# Side-chain requirements of a minibinder against a Paenibacillus YezG family protein

A tyrosine projects from a loop at one edge of the binding site on the target, a YezG family immunity protein from Paenibacillus. From there the site extends across strands and helices that mix aromatic and charged side chains. The binder is a helical protein of 80 residues. All structures here are computed, as are the binding verdicts drawn from them, and nothing is measured.

Target sequence, possibly one domain of the protein: MPRGKTEELYQLIGNKLIGIIPDEWREIYLYAEILPSSRIIYFYFESTTKKELIYSHSIPDIYGVDELIYDRLCEELQAYFVELNKESRGASDDNWTNLTMYLDSSGKFSIDYNYDEVVYNPSEQRTIWKYKVLGLLPKEEFLQEYLDEYLKQ

Starting binder: QPVSRAEKQFLRQQLDAADQAYEKFPPKLSNRSKELKKIYKAIFDVADEIKNSGDADLFETFAALVALFFARLKKELKSQ

Co-folded model of the target and the binder:
């Protein structure tokens, strides 16, 4: 049975992530933000060989991957999320501004869509996201202040 | 005067580049230097002030801080 465009995009995204990560992994945690003025995509993965959580954009340095190749793969991944955002647009022009995607090594997949306005400061957004999604506390005092303000809400 | 849409986009792009570079700073480095942390924080503080005030003179300060951040980061990575 043919799948809809959204289901095809989910598979393309999953396959791209598998192709980007040059390691054995257990879980992927991905942030995607798609706005008229902004395209921010990054992820963290649990490496089973290194036994630590690895930031996606550290892949070239950690694994010795060619930066141009890595950048191209990231651009292709980004294009899938731009397409997904276009497919998600509602009749009243409503759309998600950011999402969190979870993928495990068994192929279990889920997405949490967020329709709220994105925090302007990307360091603040990442700090809050890392707490909510990864359970990580920031190490720097000024980043902790971002998190403290969020928690007072 | 409010910051234009193009100016807000430029600031956010620079903030994103700094944020990504700071996050890439190897997790195994036990300490980012006090100087690097101060410069990094200053980038975001000045950007926030520009966003709130539209003060054109602060753009020059912002650009200098971003350049200083990347120069300092390169120096610290080389010294490892």
């Amino acid at each position: 049975m043919p799948r809809g465009k959204t289901e095809e995009l989910y598979q393309l995204i999953g396959n791209k992530l598998i192709g980007i990560i040059p390691d054995e992994w257990r879980e992927i945690y991905l942030y995607a933000e798609i706005l008229p003025s902004s395209r921010i995509i990054y992820f963290y993965f649990e490496s089973t060989t290194k036994k630590e959580l690895i930031y996606s954009h550290s892949i070239p340095d950690i694994y010795g991957v060619d930066e141009l190749i890595y950048d191209r793969l990231c651009e292709e991944l980004q294009a899938y999320f731009v397409e997904l955002n276009k497919e998600s647009r509602g009749a009243s022009d409503d759309n998600w501004t950011n999402l969190t995607m979870y993928l495990d090594s068994s192929g279990k997949f889920s997405i949490d869509y967020n329709y709220d306005e994105v925090v302007y400061n990307p360091s603040e957004q990442r700090t809050i996201w890392k707490y909510k999604v990864l359970g990580l506390l920031p190490k720097e005092e000024f980043l902790q202040e971002y998190l403290d303000e969020y928690l007072k809400q | 005067q409010p910051v234009s849409r193009a100016e807000k986009q430029f600031l956010r792009q620079q903030l994103d580049a700094a944020d990504q570079a700071y996050e890439k700073f190897p997790p195994k480095l036990s300490n980012r230097s006090k100087e690097l942390k101060k410069i990094y924080k200053a980038i975001f503080d000045v950007a926030d002030e520009i966003k709130n005030s539209g003060d054109a003179d602060l753009f020059e300060t912002f650009a200098a801080l971003v350049a200083l951040f990347f120069a300092r980061l390169k120096k610290e990575l080389k010294s490892q």

Each mutant is built on and compared with the template, the best design so far, and replaces it only if predicted binding improves. Mutated residues are always the binder's, and the partners named for them are the target's.

## 1. D16N+Q20D+K24R

Along the binder's first helix, Asp16 rests on target Ile40, Gln20 on His57, and Lys24 on Tyr55 and His57. Predicted binding is essentially unchanged, so the template stays. Asn16 adds contact with Pro122, Asp20 hydrogen-bonds to Tyr55, and Arg24 reaches the His57 backbone and forms salt bridges with Asp61 and Glu67. These gains may be offset by costs that the contacts do not reveal.

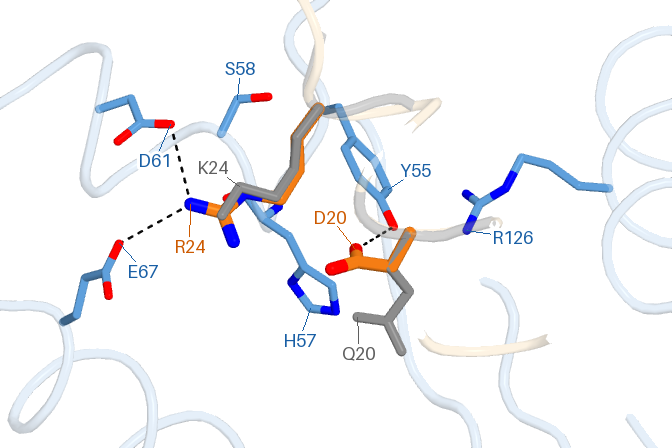
K24R and Q20D near target Tyr55, His57, Asp61 and Glu67, with old side chains gray, new ones orange and target residues blue. Only one of the repeated predictions is pictured each time, with dashes for its possible hydrogen bonds; the text follows the consensus of the predictions, so the two can differ.

## 2. Y22K+K28Y+K41D

In the first helix, Tyr22 hydrogen-bonds to target Glu140 and Lys28 grazes Glu52, while Lys41 of the second helix lies against Phe142. The predicted effect is strongly negative. No reliable pose emerges, so the cause is uncertain, though an aspartate would supply little of the aliphatic stem that lysine offers an aromatic ring.

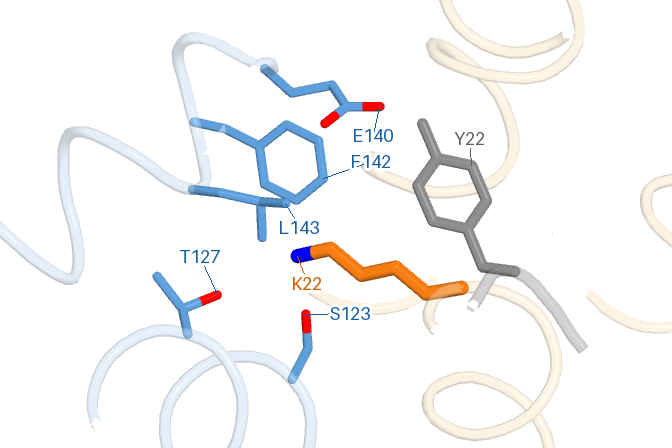
Y22K overlaid on the template's pose, near target Glu140, Phe142 and Leu143.

## 3. K8R+D16G+E23Q

Lys8 hydrogen-bonds through its backbone to the target's loop tyrosine, Tyr120, and Asp16 touches Ile40. Glu23 hydrogen-bonds to Tyr44, pairs with Lys130 and lies against Tyr55 and Arg126. This mutant is predicted to bind much more weakly. Arg8 holds no stable contact, Gly16 only brushes Pro122, and Gln23 keeps the packing but neither polar link. Lost charge pairing and a helix loosened by glycine could both contribute.

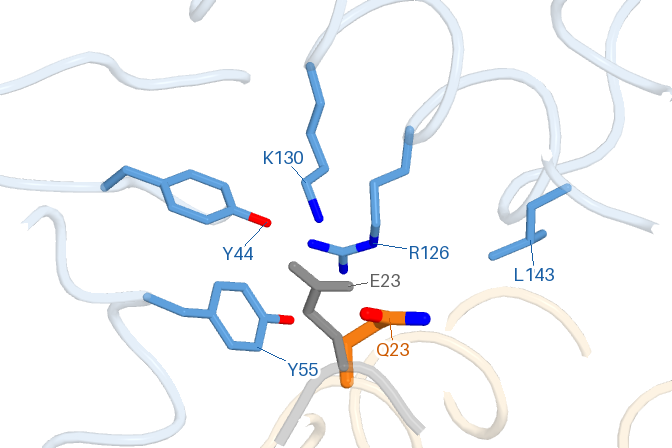
E23Q among target Tyr44, Tyr55, Arg126 and Lys130.

## 4. P26K

Pro26, late in the first helix, has no persistent contact with the target. Lysine here is expected to enhance affinity, and the mutant becomes the template. Lys26 forms a salt bridge with Glu140, despite lying near the like charge of target Lys130, while binder Arg32 and Lys37 let go of Glu140. Binder Lys24 gains links to Ser58 and Glu67. The benefit may come from the new charge pair, or from restoring the helical backbone hydrogen bond that proline cannot donate.

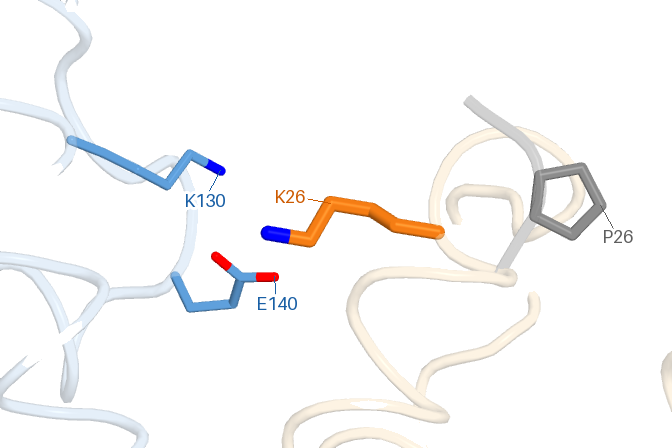
P26K near target Lys130 and Glu140, with the earlier binder overlaid on the mutant's pose.

## 5. E23D

Glu23 links the first helix to target Tyr44 and Lys130 while resting on Tyr55 and Arg126. With aspartate, predicted binding is sharply reduced. The complex has no dependable pose. Since the charge is preserved, the likely problem is a side chain one methylene too short, perhaps compounded by aspartate's lower helix propensity.

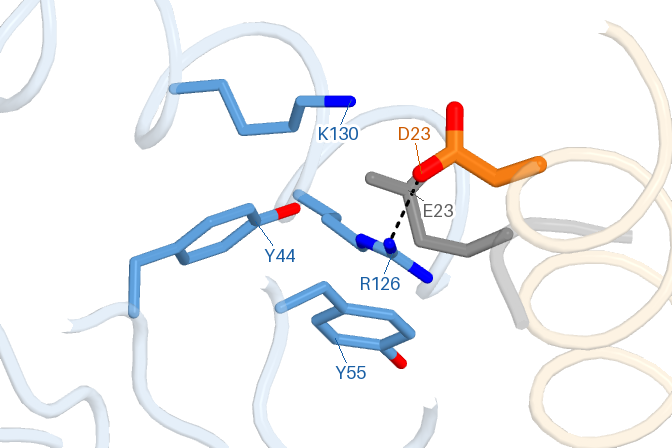
E23D beside target Tyr44, Tyr55, Arg126 and Lys130.

## 6. Q9L+R12M+F25S

Gln9 touches target Ser37, and Phe25 has no regular partner. Arg12 pairs with Glu33, lies against Tyr120, and hydrogen-bonds to Ser38 and the backbone of Val119 and Tyr120. The mutations are expected to reduce affinity greatly. The binder docks differently, with none of the new residues in lasting contact. Methionine cannot reproduce arginine's polar network, making R12M a plausible but unisolated cause.

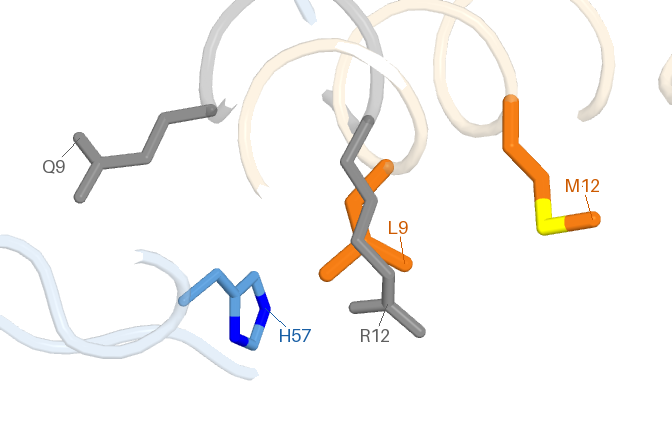
R12M and Q9L with target His57, the template binder overlaid on the mutant's pose.

## 7. L15V

Leu15, in the first helix, sits against target Pro122. The valine mutant is predicted to bind more weakly. Val15 still touches Pro122, as binder Arg12 now does too, but the backbones of binder Lys8 and Arg12 lose their hydrogen bonds to Tyr120. A shorter, β-branched side chain probably alters how the helix seats against this loop.

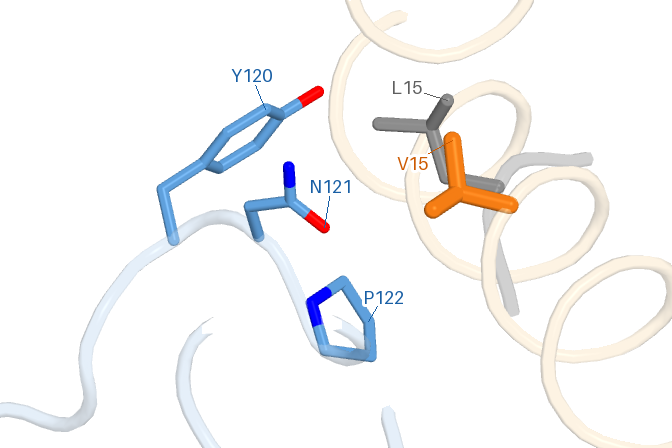
L15V next to target Tyr120, Asn121 and Pro122.

## 8. E23M

The carboxylate of Glu23 engages target Tyr44 and Lys130, and the side chain also contacts Tyr55 and Arg126. Methionine has a large negative predicted effect. Like glutamine, it retains the packing and loses both polar links, and binder Lys8 and Arg12 also give up backbone bonds to Tyr120. Taken together, the substitutions suggest that this position needs both glutamate's length and its charge.

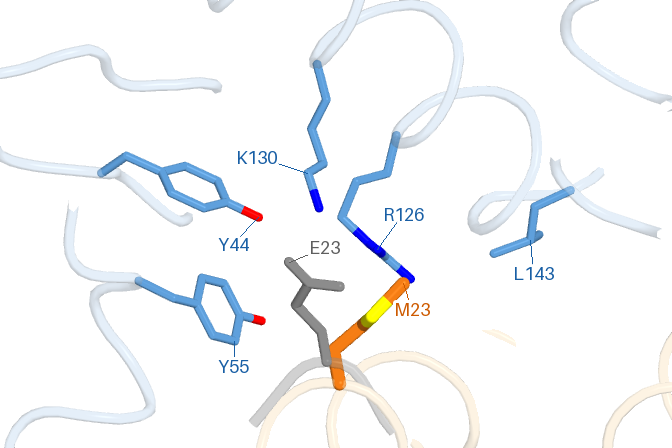
E23M among target Tyr44, Tyr55, Arg126 and Lys130.

## 9. K24R+K51R+F62A

Lys24 contacts target Tyr55, His57, Ser58 and Glu67. Lys51 of the second helix rests on Tyr120, and Phe62 of the third has no stable target contact. Predicted binding is improved, and all three mutations join P26K in the template.

Arg24 bridges Asp61 as well as Glu67 and bonds to the His57 backbone. Arg51 stays on Tyr120 and adds a salt bridge with Glu124, while Ala62 remains off the interface. Binder Gln9 gains contacts with Leu35 and the Ser37 backbone, although Arg12 loses its bond to Ser38. Arginine's broad guanidinium plausibly suits both acidic patches, but no mutation can be credited alone, and K24R brought no net gain in mutant 1.

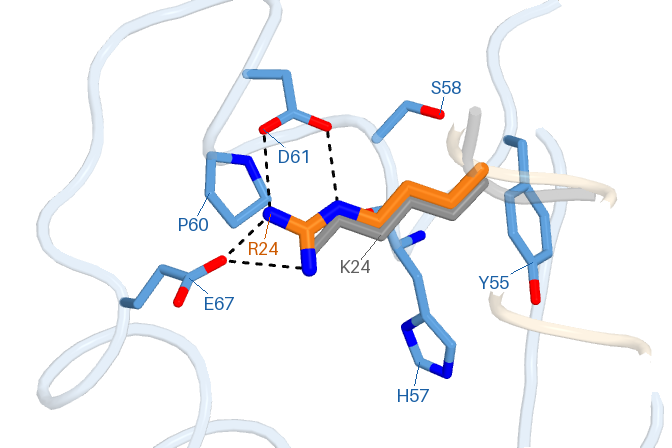
K24R near target Tyr55, His57, Asp61 and Glu67.

## 10. A6N+D19K+D48L

Ala6 skims target Ser37, and Asp19 bonds to Ser123 and pairs with Arg126. In the second helix, Asp48 hydrogen-bonds to Asn121 and Tyr146, close to the like charge of Glu124. Predicted binding falls steeply. The binder adopts another pose, with Lys19 and Leu48 disengaged and Asn6 just reaching Glu52. Lysine probably repels Arg126, and leucine cannot replace aspartate's hydrogen bonds.

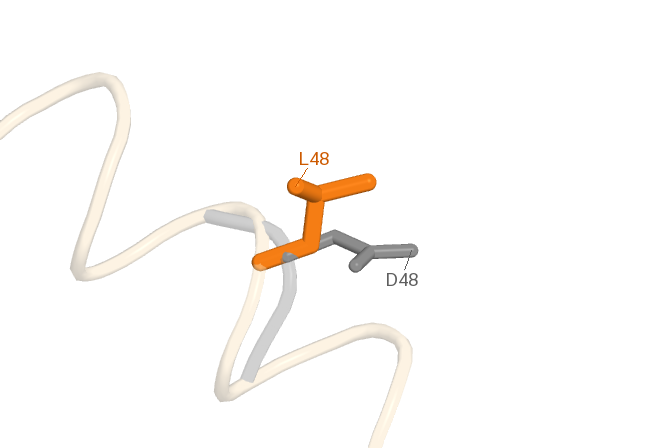
D48L, with the template binder overlaid on the mutant's pose.

## 11. L15T+F44Q+R51Q

Leu15 touches target Tyr120 and Pro122, Phe44 of the second helix covers Asn121, Pro122, Ser123 and Phe142, and Arg51 engages Tyr120 and Glu124. Much weaker binding is predicted. In the altered pose, Thr15 and Gln44 lack stable partners and Gln51 bonds to Asp61 instead. Polar replacements presumably strip away the hydrophobic cover that both helices give the region around Pro122.

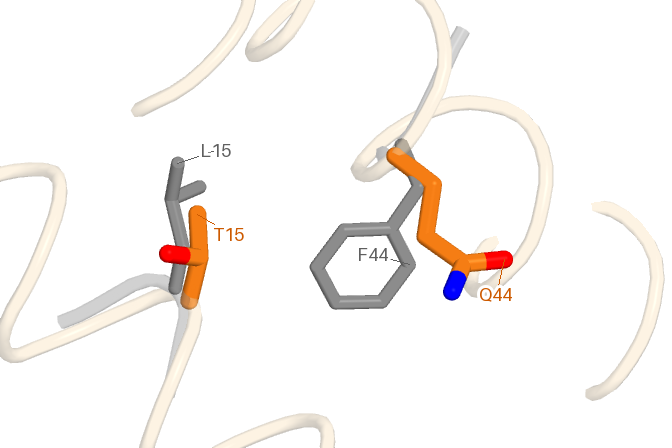
F44Q and L15T, with the template binder overlaid on the mutant's pose.

## 12. Q9V+Q20E+F25L

Gln9 contacts target Leu35 and Ser37, Gln20 hydrogen-bonds to Tyr55 and His57, and Phe25 only grazes Asp61. The combination is expected to reduce affinity substantially. The binder shifts, leaving Glu20 bonded to Ser37 and Val9 and Leu25 without firm contacts, and binder Lys8 and Arg12 lose links to the Tyr120 loop. Removing the two glutamine amides may let the helix slip.

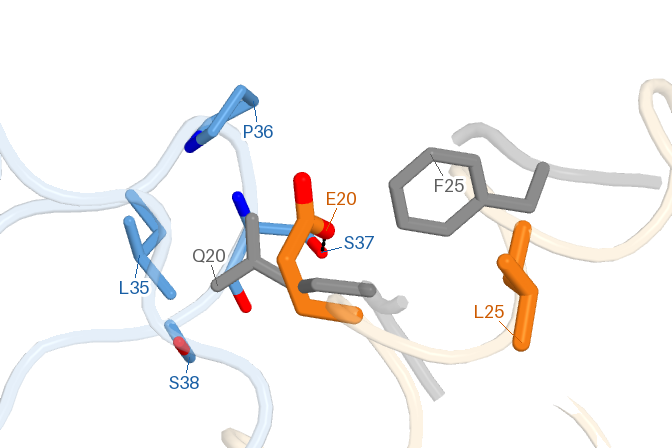
Q20E and F25L with target Leu35, Pro36, Ser37 and Ser38, the template binder overlaid on the mutant's pose.

## 13. K8L+F25Q+F44M

Lys8 holds target Tyr120, Phe25 lies at the fringe by Asp61, and Phe44 spans Asn121 to Ser123 and Phe142. The predicted effect is markedly negative. Leu8 and Gln25 make no lasting contact, and Met44 keeps only Ser123. Binder Asp16, Asp19 and Gln20 also lose polar links. Flexible methionine may be a poor substitute for a broad ring, although the other mutations could share responsibility.

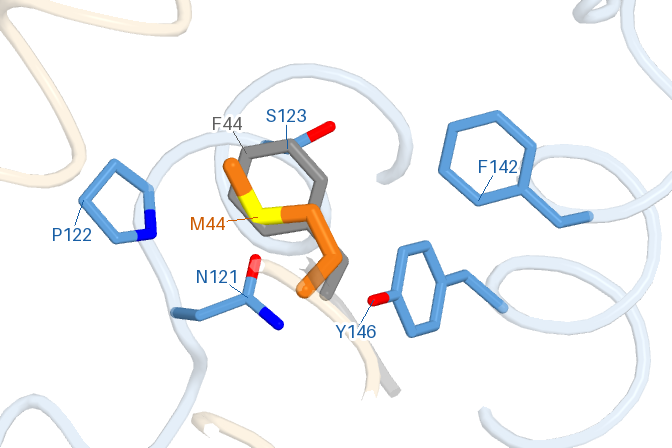
F44M near target Asn121, Pro122, Ser123 and Phe142.

## 14. Q20D

Gln20, midway along the first helix, hydrogen-bonds to target Tyr55 and His57. This mutant is predicted to bind far more weakly. The binder changes pose, placing Asp20 against Ile40 and Pro122 and pairing it with Arg126. Mutant 1 tolerated Q20D alongside D16N, so the cost seems to depend on context. One possibility is that aspartates at binder positions 16, 19 and 20 crowd too much negative charge together.

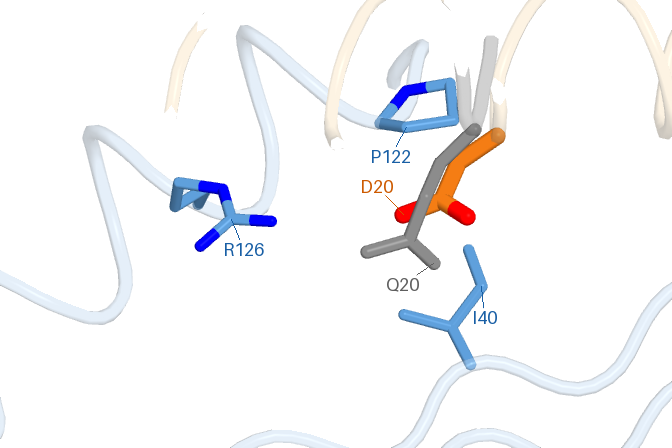
Q20D with target Ile40, Pro122 and Arg126, the template binder overlaid on the mutant's pose.

## 15. F25Y+Y40V+R51E

Phe25 brushes target Asp61, Tyr40 of the second helix bonds to Ser123 and leans on Phe142, and Arg51 contacts Tyr120 and Glu124. Predicted binding is greatly reduced. The binder moves, and none of the new residues holds the target. Valine lacks tyrosine's ring and hydroxyl, and Glu51 would face the like charge of Glu124, so either could be responsible.

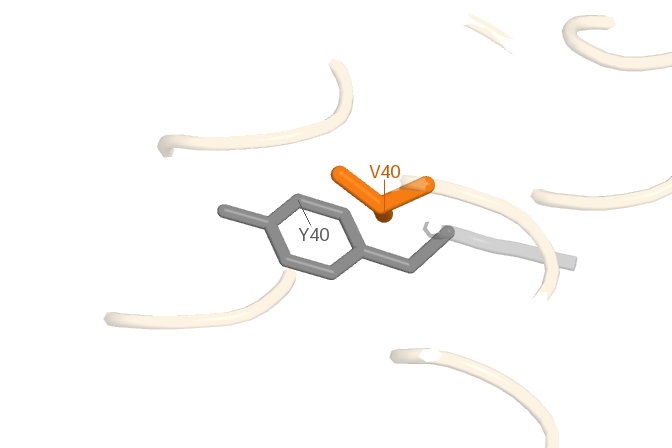
Y40V, with the template binder overlaid on the mutant's pose.

## 16. R12N+D19Y+Y40Q

Arg12 ties target Glu33 to the loop around Tyr120, Asp19 engages Ser123 and Arg126, and Tyr40 contacts Ser123 and Phe142. A large loss of affinity is expected. No trustworthy pose is obtained, so the contacts offer no explanation, but removing charged anchors and an aromatic ring together probably leaves too little to orient the binder.

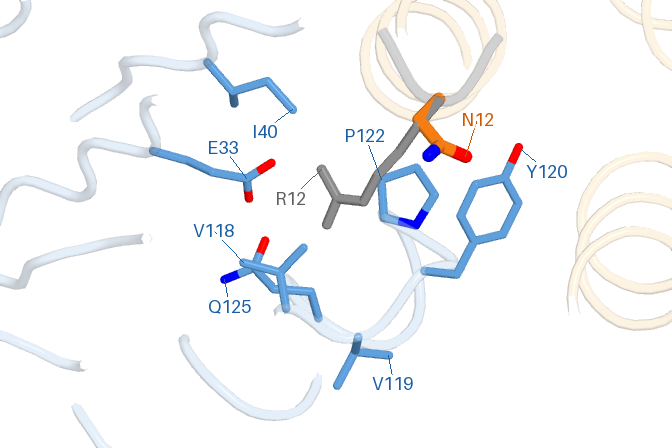
R12N overlaid on the template's pose, near target Glu33, Val118, Val119, Tyr120 and Pro122.

## What the predictions favor at this site

The best design is mutant 9, which carries K24R+P26K+K51R+F62A. It is predicted to bind more tightly than the starting binder, and its interface is modelled with confidence.

Final binder: QPVSRAEKQFLRQQLDAADQAYERFKPKLSNRSKELKKIYKAIFDVADEIRNSGDADLFETAAALVALFFARLKKELKSQ

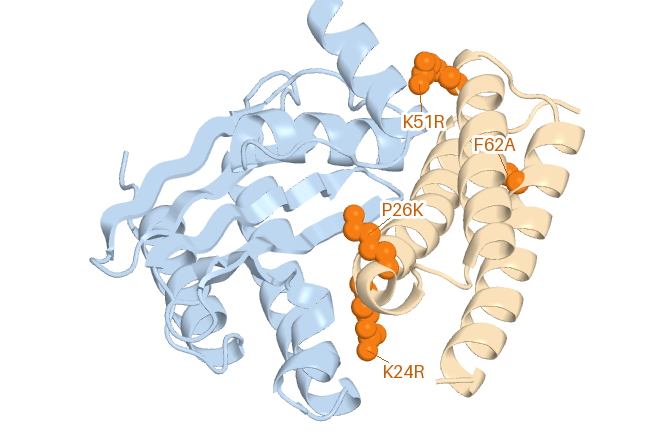
The final complex, with the target pale blue, the binder pale orange and side chains that differ from the start as orange spheres.

Single mutations give the firmest guidance. The predictions favor glutamate at binder position 23, reaching target Tyr44 and Lys130, and leucine over valine at 15, against Pro122. They prefer glutamine to aspartate at 20, beside Tyr55 and His57, at least when Asp16 is present. Lysine outperforms proline at 26, although its salt bridge to Glu140 does not persist in the final model.

Combined mutations support the rest less directly. Around target Tyr120 and Glu33, the models favor binder Lys8 and Arg12, and near Arg126 they favor Asp19. The second helix appears to need aromatic rings at 40 and 44 against target Phe142, and a hydrogen-bonding group at 48 for Asn121 and Tyr146. Arginines at binder positions 24 and 51 complement the target's acidic edges at Asp61, Glu67 and Glu124.

The predictions argue against shortening or neutralizing binder Glu23, reversing charges in salt bridges, replacing polar anchors with hydrophobic residues, and shrinking the side chains that cover target Pro122 and Phe142.